Interviewer: The target is the DNA-binding transcriptional regulator Cro from Burkholderiaceae, with this sequence: MNLTKQQATDIFGSGAALARALGITKGAVSQWPDQLDQQRTAMVIGAAVQHGKPIPDGFANQHAQVPA

The starting minibinder is: SSRGEREALVREAEELLAEAQAALKNPTPEKVAEIARRRKEIDDRYARIRAELLADVSEEDLPPEQQAFLRKYASLSGQIPYYIVMSQNKLAAQ

This is the structural model for those sequences.
């Protein structure tokens, strides 16, 4: 299951916040396709876990933590 | 840092990501912990190199090879926590 760019943006509240969490530019996020591939989905979910953001259903992380 | 050091670090990140992906198929607590530890070690090396590269210039002013290095490493390392978390979830369900 892969995220959309809008879902990724919504997790962090803005494209700028998403970009900061990933360590890339806002311009780089702006260039992403609307449907994300597995690599980008994994990056987004990994960052969400590390920053304590809500995770969409199907990626459930009820008991796990990964240090930043 | 040298180009050789940056290339080696990217290869280490590629290898670790592949190991994290493979570990998800049959995770063990020991292997997951090992992957997490090794990710921290290579991320610490990356942070020192990144600080060095950006000491006097912005990212957009770096040589193209160095810009590519920063993007490539961030992409590889940024994926690893997903596989760690999914492996931990799978272990917890056993």
């Amino acid at each position: 299951m892969n995220l959309t760019k809008q879902q990724a943006t919504d997790i962090f509240g803005s494209g700028a916040a998403l970009a900061r969490a990933l360590g890339i530019t806002k311009g780089a996020v702006s260039q992403w396709p609307d449907q994300l591939d597995q690599q980008r989905t994994a990056m987004v979910i990994g960052a969400a876990v590390q920053h304590g953001k809500p995770i969409p259903d199907g990626f459930a992380n009820q008991h796990a933590q990964v240090p930043a | 840092s040298s180009r050789g050091e940056r290339e080696a670090l990217v290869r280490e990140a590629e290898e670790l990501l592949a190991e994290a992906q493979a570990a998800l198929k049959n995770p063990t607590p020991e292997k997951v912990a090992e992957i997490a530890r090794r990710r921290k070690e290579i991320d610490d090396r990356y942070a020192r190199i990144r600080a060095e590269l950006l000491a006097d210039v912005s990212e957009e002013d770096l040589p193209p090879e160095q810009q590519a290095f920063l993007r490539k490493y961030a992409s590889l390392s940024g994926q690893i926590p997903y596989y760690i978390v999914m492996s931990q979830n799978k272990l917890a369900a056993q």

Designer: All structures and binding outcomes here are computed predictions, with no experiments behind them.

Interviewer: The binder's Tyr82, in its third helix, rests against target Ala42, Ile45 and Phe59. Would you expect Y82K to help it engage the target?

Designer: No, it should hinder engagement, so the starting design stays. The variant has no reliable placement on the target. A flexible, charged lysine probably suits that hydrophobic patch less than an aromatic ring does.

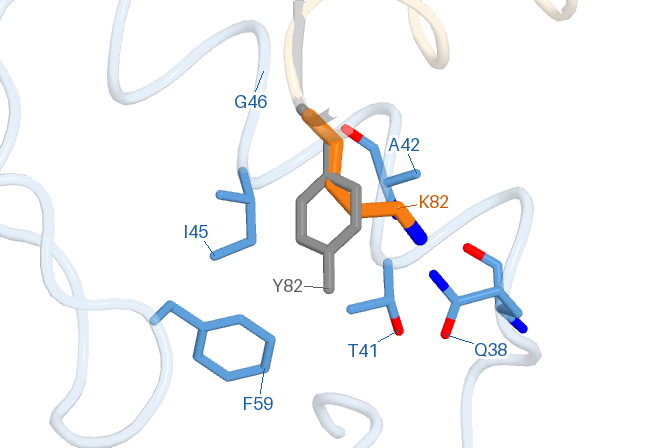
Y82K on the earlier pose, with the old side chain gray, the new one orange, and target residues including Ala42, Ile45 and Phe59 blue. Dashes in these pictures mark polar contacts in a single prediction; the text counts only contacts that most of the models share.

Interviewer: Further along that helix, Gln88 touches target Ala64. With Q88I, is binding predicted to drop?

Designer: Yes, it is predicted to drop, and the pose becomes uncertain. Isoleucine branches close to the backbone and may fit awkwardly here, though the original contact doesn't explain the loss.

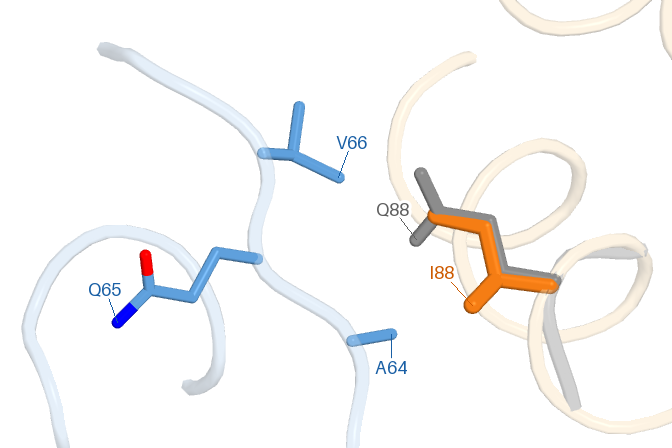
Q88I on the earlier pose, near target Ala64, Gln65 and Val66.

Interviewer: Binder Asn89 lies against target Ala60 and Asn61. Is N89L predicted to strengthen or weaken binding?

Designer: Predicted to weaken it, with no dependable pose. Leucine is similar in size but lacks the hydrogen-bonding amide, which suggests that polarity matters at this end of the helix.

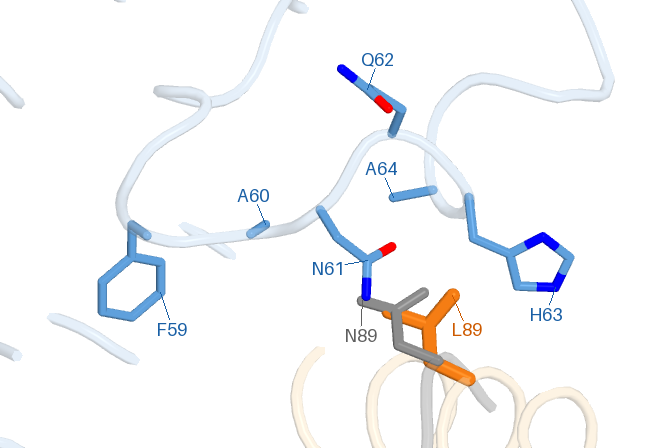
N89L beside target Phe59, Ala60 and Asn61.

Interviewer: P81I/Y82Q/N89Y replaces Tyr82 and Asn89 along with binder Pro81, which meets target Gly46, Gln50 and Val66. Your verdict?

Designer: Detrimental in the prediction, and no clear arrangement emerges. Losing the ring at binder position 82 is a plausible cause, but the three effects can't be separated.

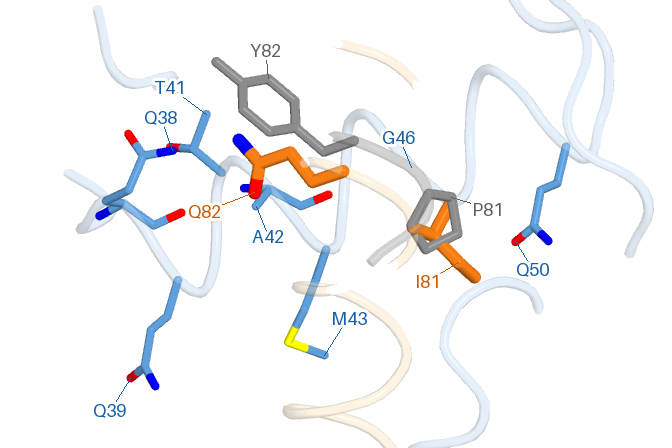
Y82Q and P81I on the earlier pose, near target Ala42, Gly46 and Gln50.

Interviewer: Q88N shortens the binder side chain that reaches target Ala64. Is it deleterious?

Designer: No, it is predicted to be neutral, and the starting design remains the best design so far. Asn88 has no lasting partner, the pose shifts, and binder Pro81 and Ile84 lose target Val66. Those contacts appear dispensable.

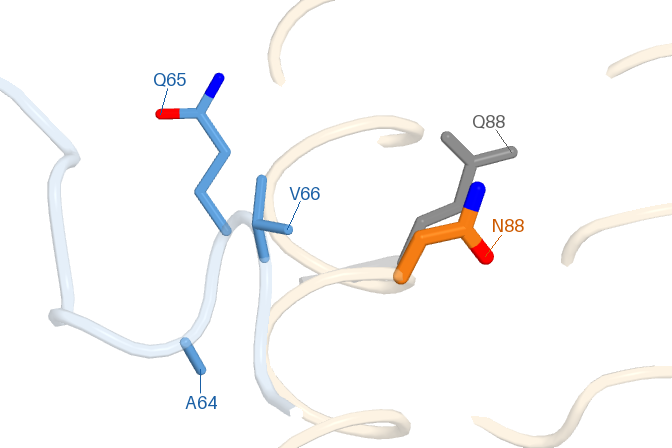
Q88N near target Ala64, Gln65 and Val66.

Interviewer: Binder Ala74, earlier in the third helix, just grazes target Leu22. Would you expect A74E to help?

Designer: No, it should hinder engagement. The binder can't be placed with confidence, so I can only suggest that a negative charge is unwelcome beside that nonpolar leucine.

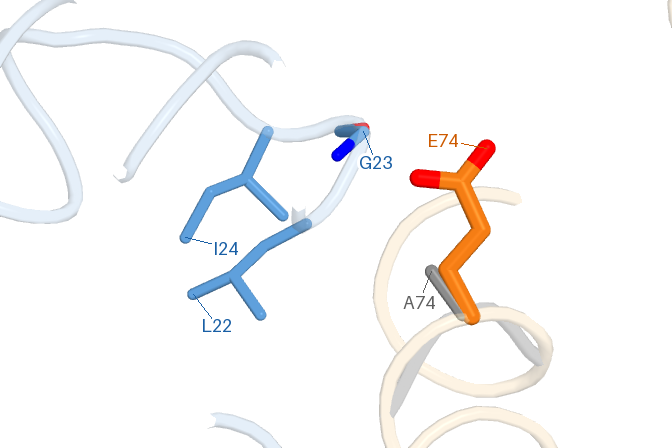
A74E on the earlier pose, near target Leu22, Gly23 and Ile24.

Interviewer: One turn along, binder Gly78 makes faint contact with target Ala42, Met43 and Gly46. Assume G78Y is introduced. Is binding predicted to drop?

Designer: No, it's predicted to rise greatly, making this the best design so far. Tyr78 nestles against target Ala21, Leu22, Met43, Ala47 and Gln50, and hydrogen bonds to the target's His51 and Ala21 backbone. Binder Pro81 loses target Gln50. The ring probably fills space that glycine leaves empty, burying nonpolar surface while its hydroxyl anchors the tip.

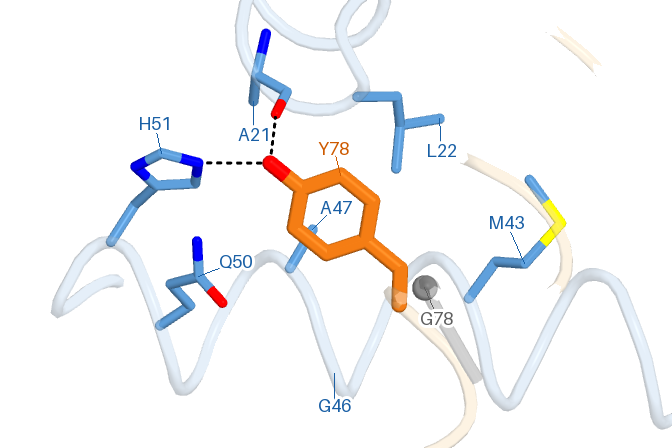
G78Y among target Ala21, Leu22, Met43, Ala47, Gln50 and His51.

Interviewer: Y78D/Y83H/I84F replaces that tyrosine, plus binder Tyr83, which now skims target Gln38, and binder Ile84, which leans on target Val66. Does predicted binding strengthen or weaken?

Designer: It is predicted to weaken sharply, with no trustworthy pose. A short, charged aspartate seems a poor replacement for a buried ring, although the other substitutions may contribute.

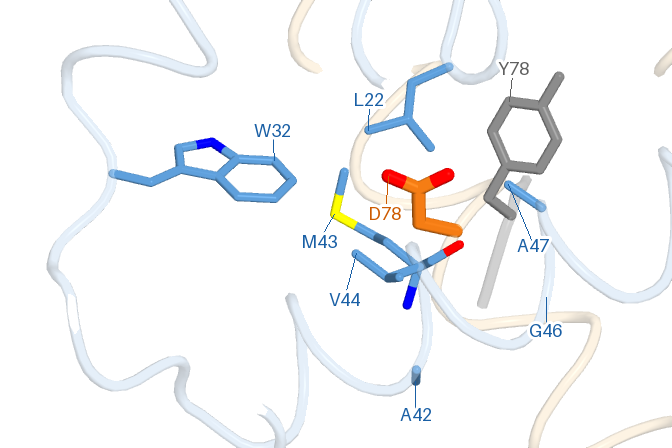
Y78D on the earlier pose, near target Leu22, Met43 and Ala47.

Interviewer: The binder's loop residue Glu59 brushes target Gly23, Ile24 and Thr25. Binder Tyr82, still on its hydrophobic patch, now hydrogen bonds to target Gln38, and binder Asn89 to target Asn61. Verdict on E59R/Y82N/N89Q?

Designer: Predicted to be highly detrimental, and the placement is unresolved. Asparagine probably can't cover the patch as tyrosine does, but the charge reversal and the longer amide could also matter.

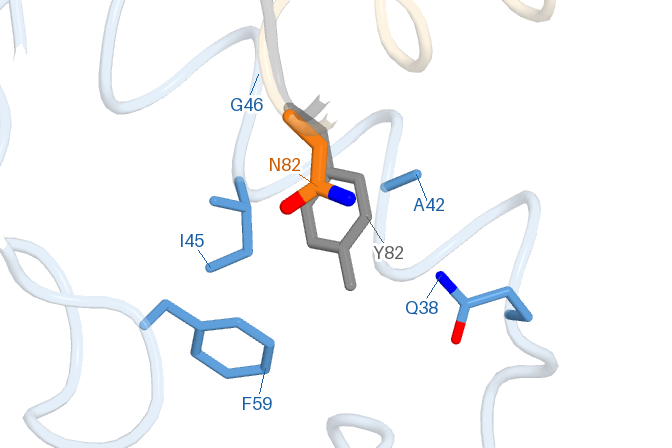
Y82N on the earlier pose, near target Gln38, Ala42, Ile45 and Phe59.

Interviewer: A74G/Y78H/Y82I changes both well-packed tyrosines and binder Ala74, which lightly touches target Leu22 and Ile24. Is it deleterious?

Designer: Yes, severely so in the prediction, with no convincing pose. Both tyrosines give way to smaller residues, and glycine tends to loosen a helix. Any of these could be responsible.

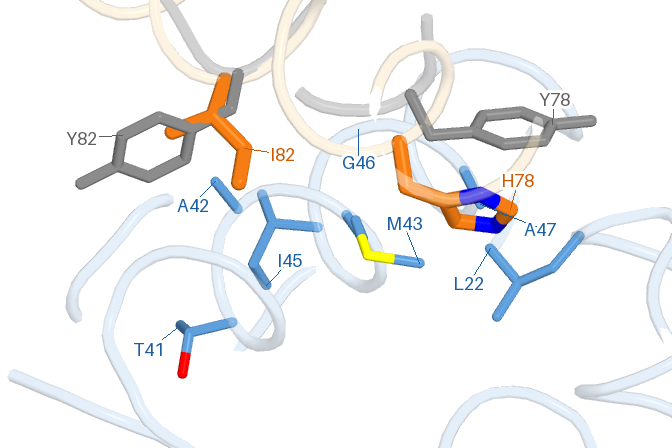
Y78H and Y82I on the earlier pose, near target Leu22, Ala42, Met43 and Ile45.

Interviewer: In the binder's second helix, Arg39 hydrogen bonds to target Gln50. Would you expect R39L to help?

Designer: No, predicted engagement seems unaffected, and Arg39 stays. Leucine hardly reaches target Gln50, but binder Pro81 regains contact with it, while binder Gln79 loses target Gln39. The hydrogen bond may be worth little, or the new packing may offset its loss.

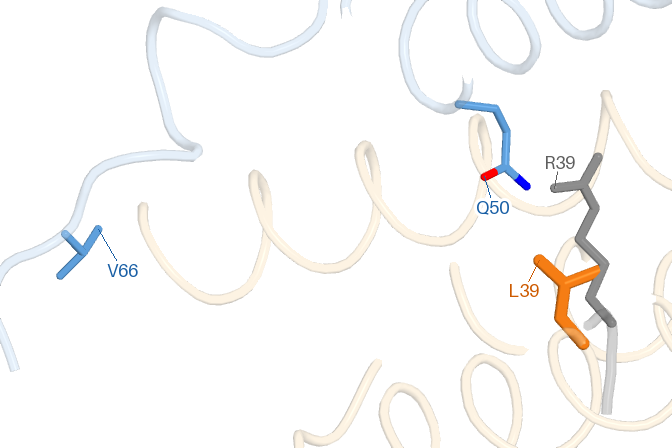
R39L near target Gln50 and Val66.

Interviewer: Binder Arg50, also in the second helix, has no consistent contact with the target. With R50Y, is binding predicted to drop?

Designer: Yes, predicted to drop steeply, leaving the pose in doubt. The contacts don't explain this. The arginine might support the binder's own fold.

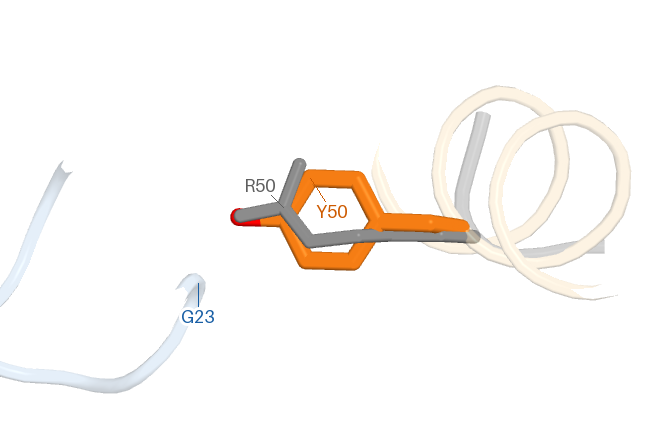
R50Y on the earlier pose, with target Gly23.

Interviewer: Binder Tyr82 hydrogen bonds to target Gln38 and covers target Ala42, Ile45 and Phe59. Is Y82F predicted to strengthen or weaken binding?

Designer: Neither; predicted binding stays about the same, and tyrosine is retained. Phenylalanine keeps the hydrophobic contacts without the hydrogen bond, and binder Gln79 loses target Gln39. The ring, more than the hydroxyl, appears to be what counts here.

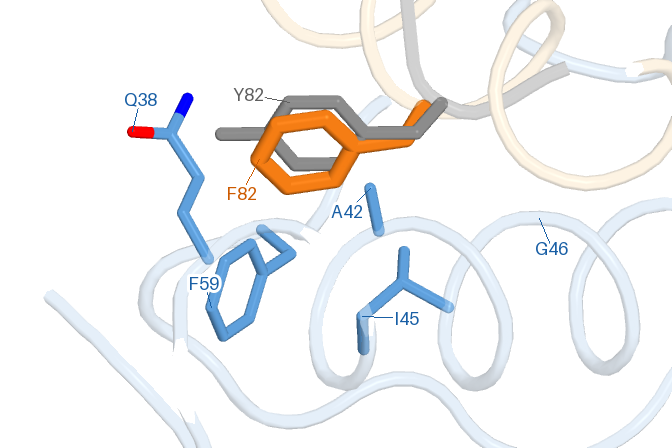
Y82F beside target Gln38, Ala42, Ile45 and Phe59.

Interviewer: In the binder's third helix, Leu70 has no regular target partner, Gln88 grazes target Asn61, Ala64 and Gln65, and Asn89 hydrogen bonds to target Asn61. Verdict on L70Y/Q88S/N89F?

Designer: Predicted to be detrimental. Tyr70 brushes target Gly23, Ser88 holds no contact, and Phe89 trades the hydrogen bond for packing against target Ile55, Ala60 and His63. Binder Pro81 and Ile84 lose target Val66, and binder Met86 loses target Phe59. The bulky phenylalanine may gain its contacts at its neighbors' expense, though its effect isn't isolated.

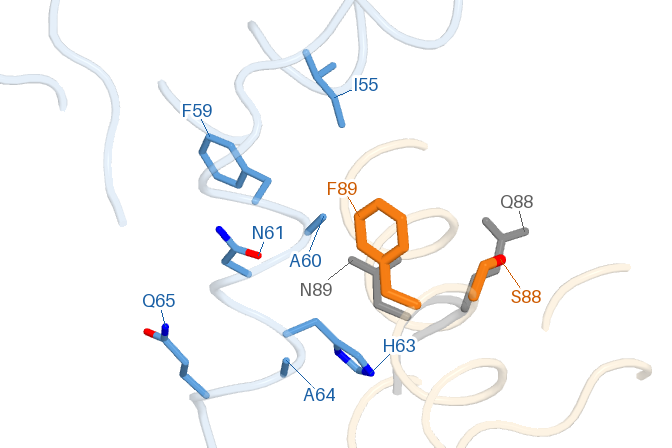
N89F and Q88S near target Ile55, Ala60, Asn61 and His63.

Interviewer: Binder Gln79, in the third helix, lies across target Gln39, Ala42 and Met43. Is Q79L deleterious?

Designer: Yes, it is predicted to be strongly deleterious, and no reliable pose emerges. Glutamine's slender chain and polar tip may suit this partly polar surface better than a branched, wholly nonpolar leucine.

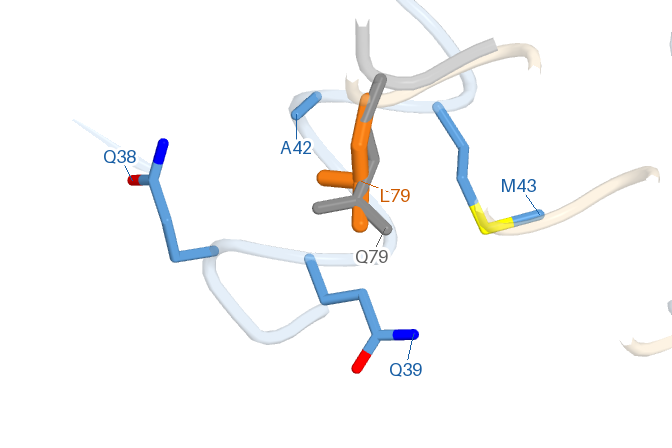
Q79L on the earlier pose, near target Gln38, Gln39, Ala42 and Met43.

Interviewer: The best design so far still carries only G78Y, and its Pro81 touches target Gly46 and Val66. Would you expect P81Q to help?

Designer: Yes, it is expected to help a great deal, and it is carried forward. Gln81 sits against target Gly46 and Val49, and binder Tyr78 also gains target Gly46. Binder Ser75 and Ile84 lose target Met43 and Val66, respectively. Proline can't donate a backbone hydrogen bond, so replacing it may let the helix form more regularly and seat better.

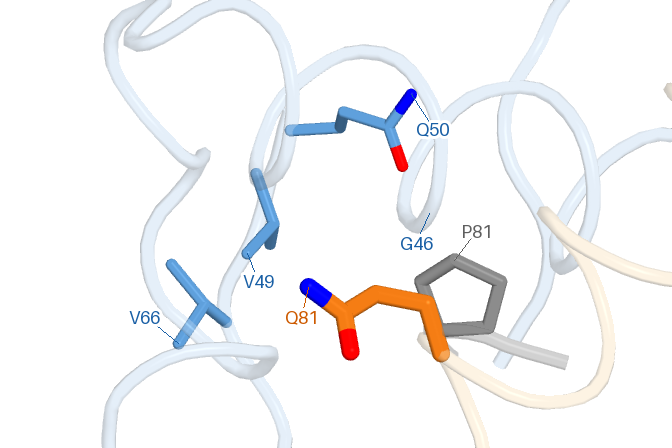
P81Q near target Gly46, Val49, Gln50 and Val66.

Interviewer: K72R/A74K/Q81L replaces that glutamine on target Gly46 and Val49, along with binder Lys72 and Ala74, neither now in steady contact. Is binding predicted to drop?

Designer: No, it's predicted to rise, and this becomes the best design so far. Arg72 skims target Gln39, Lys74 lies against target Leu22, and Leu81 meets target Gly46, Val49 and Gln50. Leucine favors helices and plausibly suits this largely nonpolar spot, while lysine's carbon chain may pack with its charge left in water. No single substitution can take the credit.

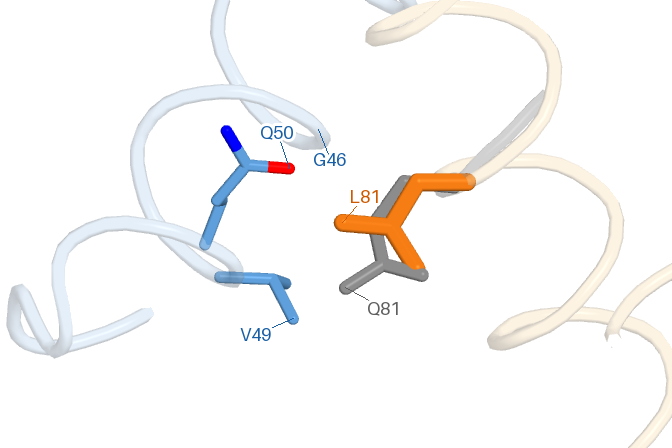
Q81L against target Gly46, Val49 and Gln50.

Interviewer: With binder Lys74 now against target Leu22, is K74L predicted to strengthen or weaken binding?

Designer: Predicted to weaken it greatly, so lysine stays. The binder adopts a different pose, with Leu74 on target Met1 and Phe59. An extra exposed hydrophobic side chain may encourage a competing arrangement that lysine discourages.

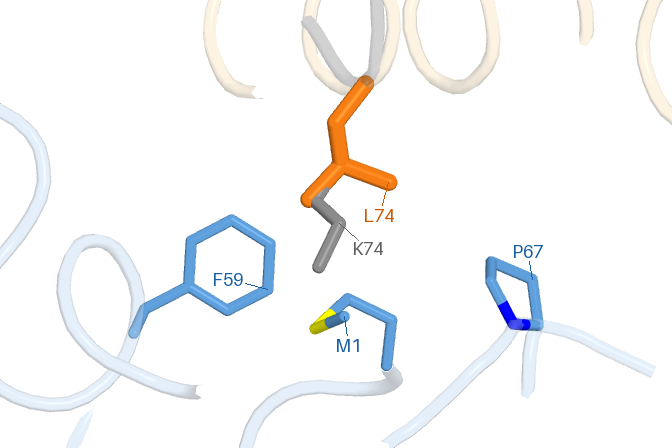
K74L with the old binder laid onto the new pose, near target Met1, Phe59 and Pro67.

Interviewer: Binder Leu24, in the first helix, and Gln88 have no persistent target contacts, while Tyr82 still covers target Ala42, Ile45 and Phe59. Verdict on L24E/Y82F/Q88A?

Designer: Neutral in the prediction, so it isn't adopted. Phe82 covers the same patch, and neither Glu24 nor Ala88 engages the target steadily. That again suggests either ring serves at binder position 82.

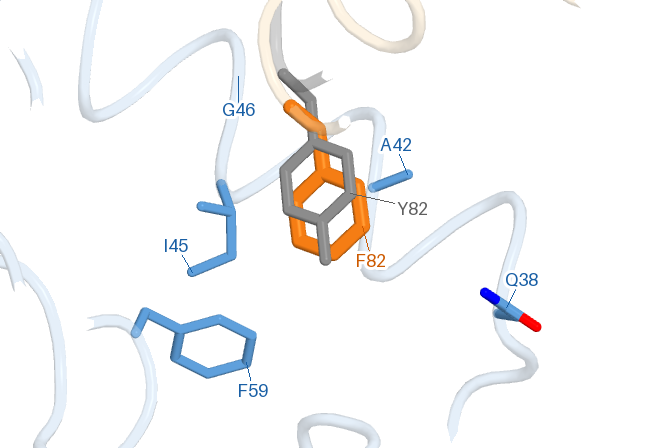
Y82F near target Ala42, Ile45 and Phe59.

Interviewer: Which design is best overall?

Designer: The one carrying K72R/A74K/G78Y/P81L, predicted to bind far better than the start, with a confidently modelled interface: SSRGEREALVREAEELLAEAQAALKNPTPEKVAEIARRRKEIDDRYARIRAELLADVSEEDLPPEQQAFLRRYKSLSYQILYYIVMSQNKLAAQ

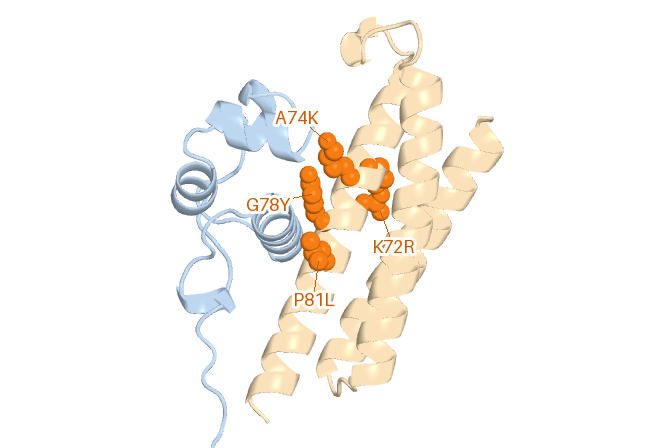
The final complex, with the target pale blue, the binder pale orange, and side chains that differ from the start as orange spheres.

Interviewer: What does this target want from a binder?

Designer: The predictions favor a helix presenting two aromatic anchors. Binder Tyr78 fills the space by target Leu22, Met43 and Ala47, hydrogen bonding to the target's His51 and Ala21 backbone. Tyrosine or phenylalanine at binder position 82 covers target Ala42, Ile45 and Phe59. Between them, position 81 faces target Gly46 and Val49 and does much better with glutamine than proline. Leucine there does better still in the company of binder Arg72 and Lys74.

Around that core, the predictions favor keeping polar side chains: binder Lys74 by target Leu22, Gln79 by target Ala42 and Met43, and Asn89, which in the final model hydrogen bonds to the backbone of target Phe59. Leucine at any of those three lowers predicted binding. The predictions also argue against glutamate at binder position 74, isoleucine at the otherwise fairly tolerant 88, losing the ring at 82, and replacing binder Arg50 with tyrosine, even though that arginine has no steady partner on the target.